# Reviewing a minibinder against a Thermosulfurimonas GGDEF domain-containing protein

A tryptophan on a loop marks this site on a GGDEF domain-containing protein from Thermosulfurimonas. Nearby lie a helical surface of mixed hydrophobic and basic residues and a loop bearing proline and lysine. The binder is a helical protein of 94 residues. All structures and effects described here are predictions from a structural model, likely but unverified by experiment.

Target sequence: MLKDPLTNFWNLRGLQRIFDHVIKKYIYSEDYLLLTFYVLLPGDKQFKPFINSILRACAHFLRGLFSPKDFFTRPQEKTFAIICVGRAIQEIQELIERLKGKSFPCRIGHHRLSIRYLVGGTNILGADSLPLVLERALSAAQKGTFIRV

Starting binder: DDDDEEDELLEALFERRHELVKAIEQFEFNLSSAKTEEEIIEIYAKTRKKMQEIYEEFKEKVKDNEELKELRDAIKDQYAAWSEYLLQEALKAL

The predicted pose of the binder on its target:
Amino acid sequence: MLKDPLTNFWNLRGLQRIFDHVIKKYIYSEDYLLLTFYVLLPGDKQFKPFINSILRACAHFLRGLFSPKDFFTRPQEKTFAIICVGRAIQEIQELIERLKGKSFPCRIGHHRLSIRYLVGGTNILGADSLPLVLERALSAAQKGTFIRV
Amino acid sequence: DDDDEEDELLEALFERRHELVKAIEQFEFNLSSAKTEEEIIEIYAKTRKKMQEIYEEFKEKVKDNEELKELRDAIKDQYAAWSEYLLQEALKAL
């Protein structure tokens, strides 16, 4: 299984296949950047039954921010990873600055929630492994920044 | 064996997806330089034809293989998203 059935995004196995079959193959002729979004789920137990709806709302939000050229993945429960194709580092740095500290809307019945997230990103080197890139992008998300290596 | 066949077909899927990405990048570049409605229509038609050729080639290669359902669905979803994108961008330029 390579797809996350909740969002229809690529799962971690799918992301590994993209890394091996696309990024490694084309890294010297195409630009790839990894952005991570870490969803800050509400702590109130009344919303626990709706966590899946919140994650689906995040997927919808991300589809509206990025291009069909990009790869949309959810490698971990609260972690979304977008592989941006053909975009400059400066463009992504500016995007991160606009997005940090923001939220996306999620409607659950009569409730209207604003769901917060951490966002960060990193470039990808030809020698990188997926675990290294993902760890670097998650670390960047903790700071709301882009880590350039 | 079965693992080698799946890897080969997954590689073919991603190769065709990469061709679609390159076709869209060329479309975006050409559209940014277009000056007439005739040029826009020609750019759209040429890109549409190329996208359809890529999609038909992939579809034939994986048809009727239940183990490749996720891959068929992925390319089908990608083709639908690209088709809508192409049309909307051409309409905006007109």
């Amino acid at each position: 299984m390579l797809k996350d059935p909740l969002t229809n995004f690529w799962n971690l196995r799918g992301l590994q296949r993209i890394f091996d079959h696309v990024i490694k193959k084309y890294i010297y002729s195409e630009d790839y950047l990894l952005l991570t979004f870490y969803v800050l789920l509400p702590g109130d137990k009344q919303f626990k039954p709706f966590i899946n709806s919140i994650l689906r709302a995040c997927a919808h939000f991300l589809r509206g921010l990025f291009s069909p050229k990009d790869f949309f993945t959810r490698p971990q429960e609260k972690t979304f990873a977008i592989i941006c194709v053909g975009r400059a580092i400066q463009e992504i740095q500016e995007l991160i600055e606009r997005l940090k500290g923001k939220s996306f809307p999620c409607r659950i019945g009569h409730h209207r929630l604003s769901i917060r997230y951490l966002v960060g990103g990193t470039n990808i080197l030809g020698a990188d492994s997926l675990p290294l890139v993902l760890e670097r992008a998650l670390s960047a998300a903790q700071k709301g920044t882009f880590i350039r290596v | 064996d079965d693992d080698d066949e799946e890897d080969e077909l997954l590689e073919a899927l991603f190769e065709r997806r990469h061709e679609l990405v390159k076709a869209i990048e060329q479309f975006e570049f050409n559209l940014s330089s277009a000056k007439t409605e005739e040029e826009i229509i020609e750019i759209y038609a040429k890109t549409r034809k190329k996208m359809q050729e890529i999609y038909e080639e992939f579809k034939e290669k994986v048809k009727d293989n239940e183990e490749l359902k996720e891959l068929r669905d992925a390319i089908k979803d990608q083709y639908a998203a690209w088709s809508e994108y192409l049309l909307q961008e051409a309409l905006k330029a007109l």

The binder meets the target through helices 1 and 3. Each variant is made from, and compared with, the template, meaning the best design so far.

## H18K/E28D

With H18K/E28D in place, the binder is predicted to bind far worse. In the template, His18 of helix 1 rests against target Tyr26, while Glu28 forms a salt bridge with target Lys69. Lysine gives up the ring and aspartate shortens the acid's reach. Either could matter, but the variant cannot be placed reliably on the target. The template stays.

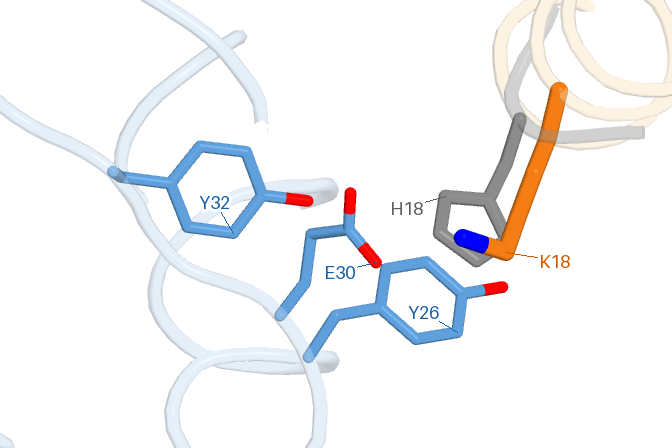
H18K near target Tyr26, Glu30 and Tyr32, with the old side chain gray, the new one orange and target residues blue. The close-ups each come from a single predicted structure, whose polar contacts are dashed; the text follows the consensus of the predictions, so the two can differ.

## I24L/K63S

The thing to know about I24L/K63S is that it leaves the predicted interaction about the same. Leucine at position 24 of helix 1 leans on target Lys69 as isoleucine does, and loop position 63 makes no lasting contact either way. Binder Arg17 loses its hydrogen bond to the backbone of target Pro68, apparently at little cost. Neither substitution is kept.

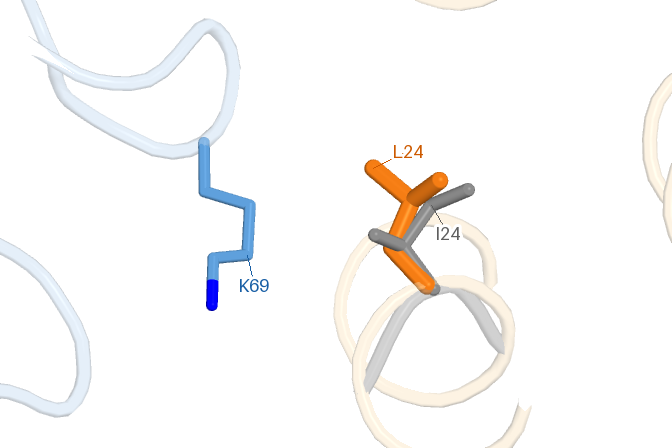
I24L beside target Lys69.

## R17M/E28K

Variant R17M/E28K behaves as a severely compromised binder in the model and is dropped. The template's Arg17, on helix 1, hydrogen-bonds to the target backbone at Pro68, Lys69 and Asp70 and lies against target Phe71. Methionine's side chain cannot donate those bonds, and Lys28 puts a positive charge where glutamate pairs with target Lys69. Without a dependable bound structure, both explanations remain inferences.

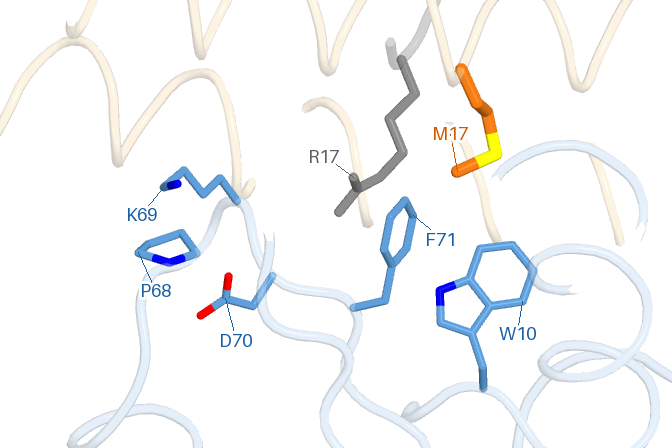
R17M among target Trp10, Pro68, Lys69, Asp70 and Phe71.

## Q26K/D64K

Following Q26K/D64K, computed binding is essentially unaltered. Neither position 26 in helix 1 nor loop position 64 steadily touches the target before or after, so the added positive charge probably sits too far away to matter. The template is unchanged.

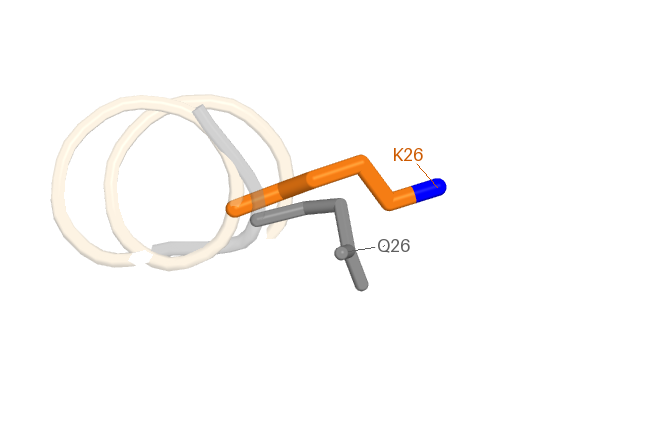
Q26K, with no target residue close enough to draw.

## L10I/F14N

With L10I/F14N in helix 1, the binder is expected to bind far worse. The template's Leu10 touches target Leu2 and Arg17, while its Phe14 nestles among target Trp10, Arg17, Ile18, His21, Val22 and Phe71. Small, polar asparagine seems a poor match for that largely hydrophobic pocket, though isoleucine's branching may also hurt. The variant has no trustworthy placement and is set aside.

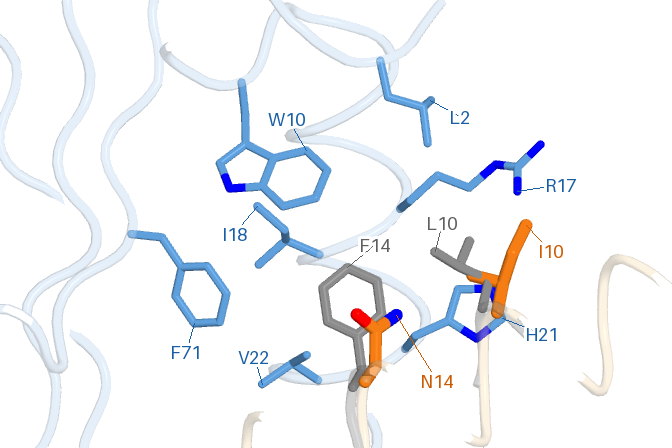
L10I/F14N laid onto the template's pose, near target Leu2, Trp10, Ile18, Val22 and Phe71.

## L10W/R17S

The point about L10W/R17S is that it greatly weakens the modelled interaction. Tryptophan may crowd the space Leu10 occupies beside target Leu2 and Arg17, and serine is probably too short to replace the binder arginine's contacts along target Pro68 to Phe71. How this variant would sit is uncertain, and it is not carried forward.

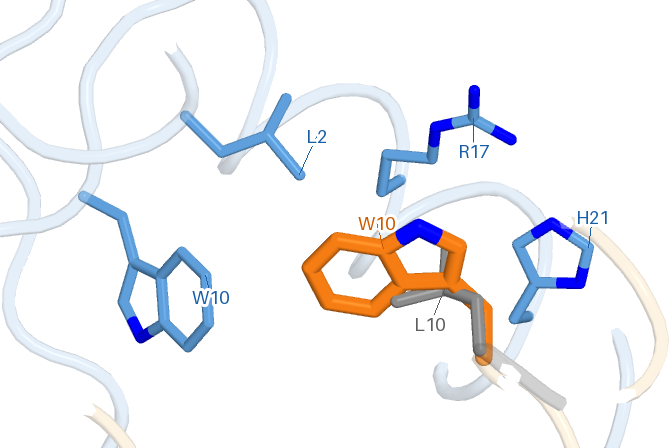
L10W near target Leu2, Trp10, Arg17 and His21.

## Q78E/Y85H

Variant Q78E/Y85H is predicted to be roughly equivalent to the template, which stays. In helix 3, Gln78 hydrogen-bonds to the backbone of target Pro68, whereas glutamate, lacking a donor, only grazes target Trp10. His85 preserves tyrosine's packing on that proline.

Elsewhere, binder Glu25 and Leu71 gain packing on target Lys69 and Trp10, respectively. These gains may offset the losses: binder Phe14 leaves target Phe71, binder Ile24 leaves target Lys69, and binder Arg17 loses its bond to target Pro68.

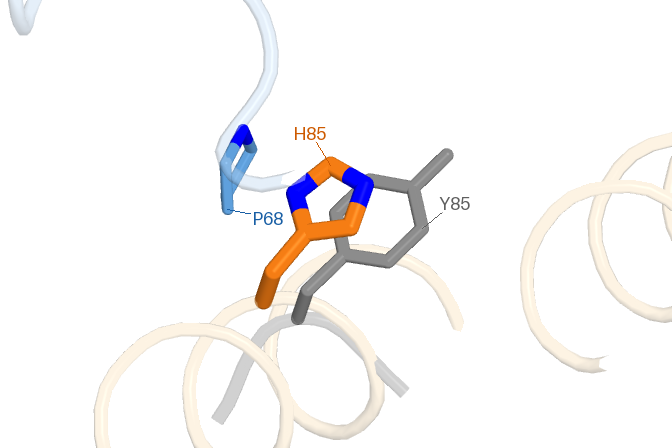
Y85H beside target Pro68.

## E11Q/E25Y

Following E11Q/E25Y in helix 1, predicted binding hardly changes. Binder Glu11 has a hydrogen bond to target His21 and a salt bridge to target Lys25, but glutamine merely brushes them. Tyr25 replaces an acid close to target Glu30, hydrogen-bonding to that residue and packing against both it and target Lys69. Binder Asp7 gains a hydrogen bond to target His21, while binder Lys22 loses its salt bridge to target Glu30. The changes plausibly cancel, and neither substitution is kept.

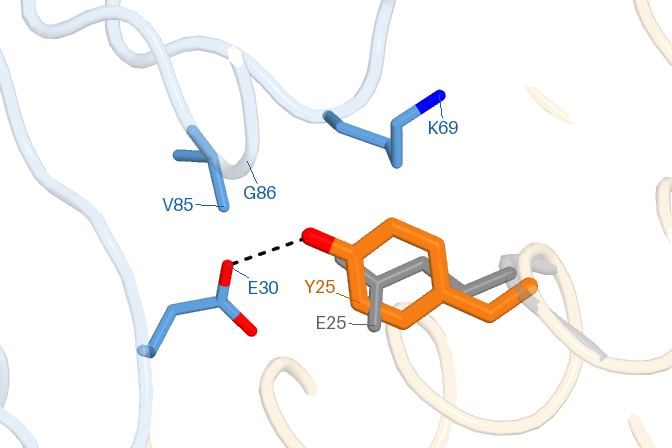
E25Y near target Glu30, Lys69, Val85 and Gly86.

## R17H/W82T

With R17H/W82T in place, the binder is predicted to bind far better. Of arginine's backbone hydrogen bonds, His17 retains only the one to target Lys69, and it still lies against target Phe71. In helix 3, Thr82 scarcely reaches target Pro68, where tryptophan packs. Binder Val21 gains contact with target Val85.

Smaller side chains may let the helices settle more comfortably, but the contacts do not explain so large a gain, and neither substitution can be credited alone. This variant becomes the template.

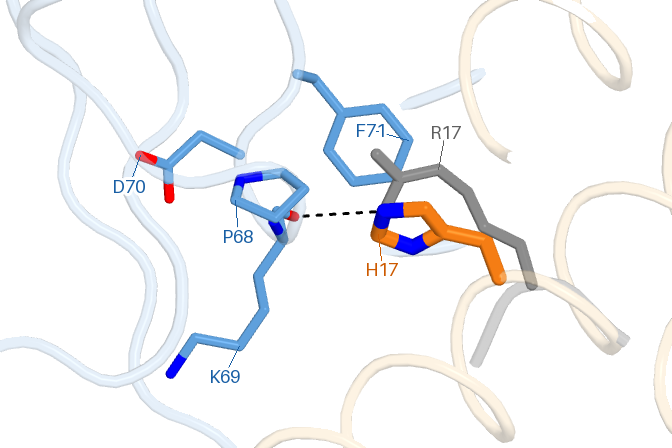
R17H beside target Pro68, Lys69, Asp70 and Phe71.

## F14L/E28L

The thing to know about F14L/E28L is that it sharply weakens the computed interaction. Within the pocket that binder Phe14 fills, leucine reaches only target Ile18 and Val22, suggesting that size matters alongside hydrophobicity. Leu28 forfeits the salt bridge to target Lys69, and binder Glu11 loses its own to target Lys25. A new hydrogen bond from binder Glu15 to target Tyr26 and packing of binder Tyr85 on target Ser67 apparently cannot compensate. The pair is discarded.

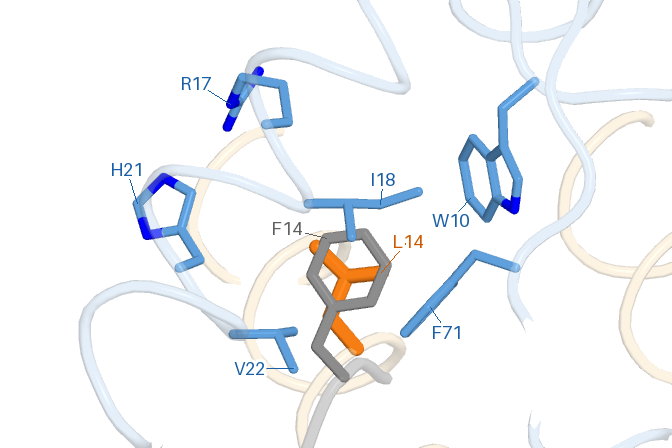
F14L among target Trp10, Arg17, Ile18, His21, Val22 and Phe71.

## E15I/E70N

Variant E15I/E70N behaves as a weaker binder in the model. Isoleucine removes the salt bridge from Glu15, on helix 1, to target Lys25. On helix 3, the template's Glu70 lies along target Met1, Leu2 and Lys3 and hydrogen-bonds to the backbone of the latter two, whereas the shorter asparagine only skims Lys3. Either loss could be responsible, and the template stays.

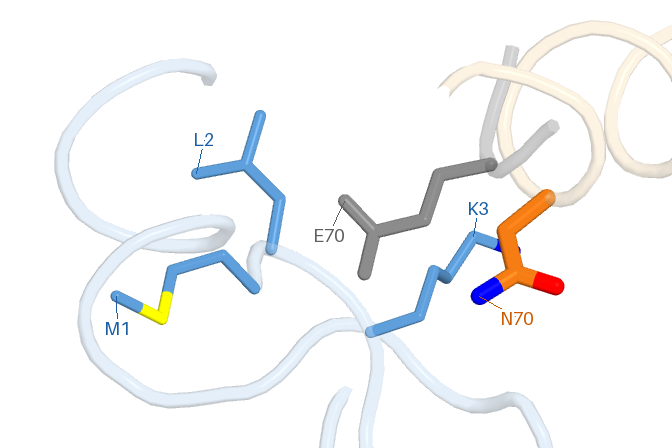
E70N beside target Met1, Leu2 and Lys3.

## E15W/A81E

Following E15W/A81E, predicted binding is reduced. Trp15 gives up the salt bridge to target Lys25 and finds no steady partner. In helix 3, Ala81 only just meets target Pro68, while its replacement, Glu81, pairs with target Lys143. The binder also sits differently on the target, which makes the cause hard to assign. Neither substitution is retained.

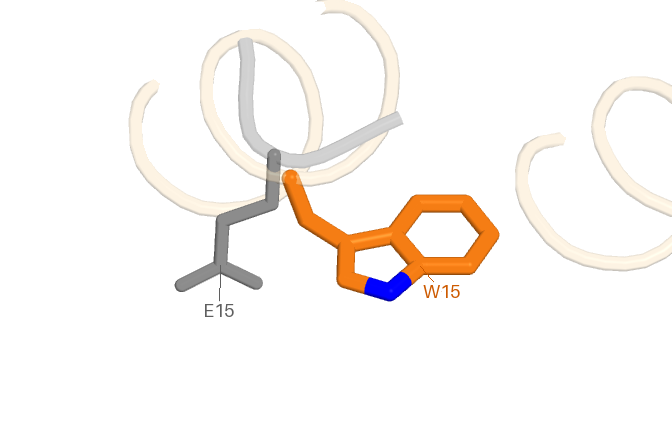
E15W, with the old binder laid onto the new pose and no target residue close enough to draw.

## D3E/E28K

With D3E/E28K in helix 1, the binder is expected to bind about as well as the template, which stands. Position 3 has no stable contact in either form. Lys28 loses the salt bridge to target Lys69, but binder Glu25 takes it over, perhaps explaining the tolerance. This hints that methionine is the larger problem in R17M/E28K, although the templates differ.

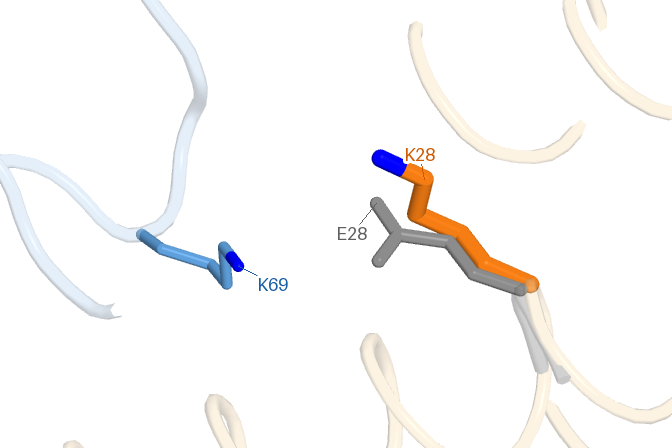
E28K near target Lys69.

## L10K/E25K

The point about L10K/E25K is that it greatly weakens the predicted interaction, leaving no reliable bound arrangement. The template's Leu10 sits against target Leu2, Trp10 and Arg17, so lysine would bring charge into a hydrophobic patch beside another cation. Lys25 should relieve repulsion from target Glu30, making position 10 the likelier, though unproven, cause. The variant is dropped.

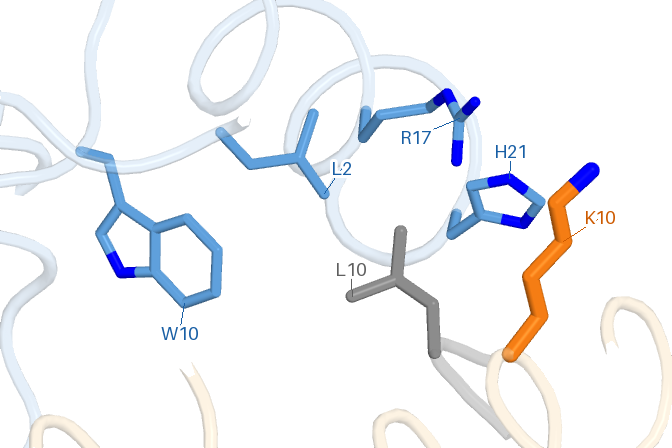
L10K laid onto the template's pose, near target Leu2, Trp10, Arg17 and His21.

## E6Q/D7E

Variant E6Q/D7E behaves as an improved binder in the model and becomes the template. Position 6, early in helix 1, has no steady contact before or after. Glu7 keeps aspartate's salt bridge to target Arg17 and adds a hydrogen bond and packing with target His21. Binder Ala74 gains contact with target Trp10, while binder Glu11 loses its salt bridge to target Lys25. Glutamate's longer reach plausibly helps, but its effect is not isolated from E6Q.

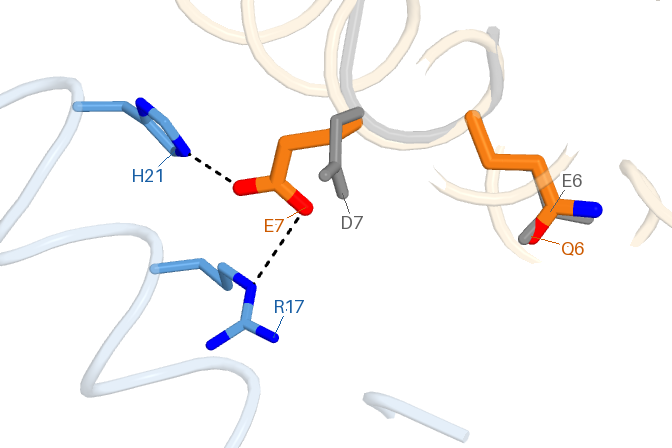
E6Q/D7E with target Arg17 and His21.

## E6Q/D7E/R17H/W82T

The best design overall carries E6Q/D7E/R17H/W82T. Its interface is modelled with confidence, and it is predicted to bind far better than the starting binder.

Final binder: DDDDEQEELLEALFERHHELVKAIEQFEFNLSSAKTEEEIIEIYAKTRKKMQEIYEEFKEKVKDNEELKELRDAIKDQYAATSEYLLQEALKAL

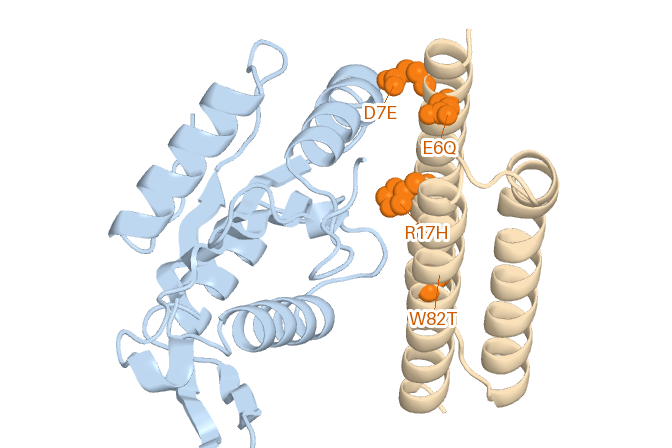
The final complex, with the target pale blue, the binder pale orange and the E6Q/D7E/R17H/W82T side chains as orange spheres.

The predictions favor a hydrophobic center on binder helix 1, with Phe14 filling the pocket around target Trp10, Ile18 and Phe71, and Leu10 alongside. Binder position 17 appears to need a side chain that both donates a hydrogen bond to the target backbone and packs against Phe71, with histidine, accompanied by Thr82, faring best.

Around this center, they favor binder glutamates: Glu7 reaching target Arg17 and His21, Glu15 pairing with target Lys25, and Glu70 holding the target's N-terminal backbone. An acid at binder position 25 or 28 can serve target Lys69.

Because substitutions come in pairs, individual cautions are inferences. The predictions argue against shrinking binder Phe14, putting charge, bulk or beta branching at position 10, using methionine or serine at 17, and removing the acids at 15 and 70.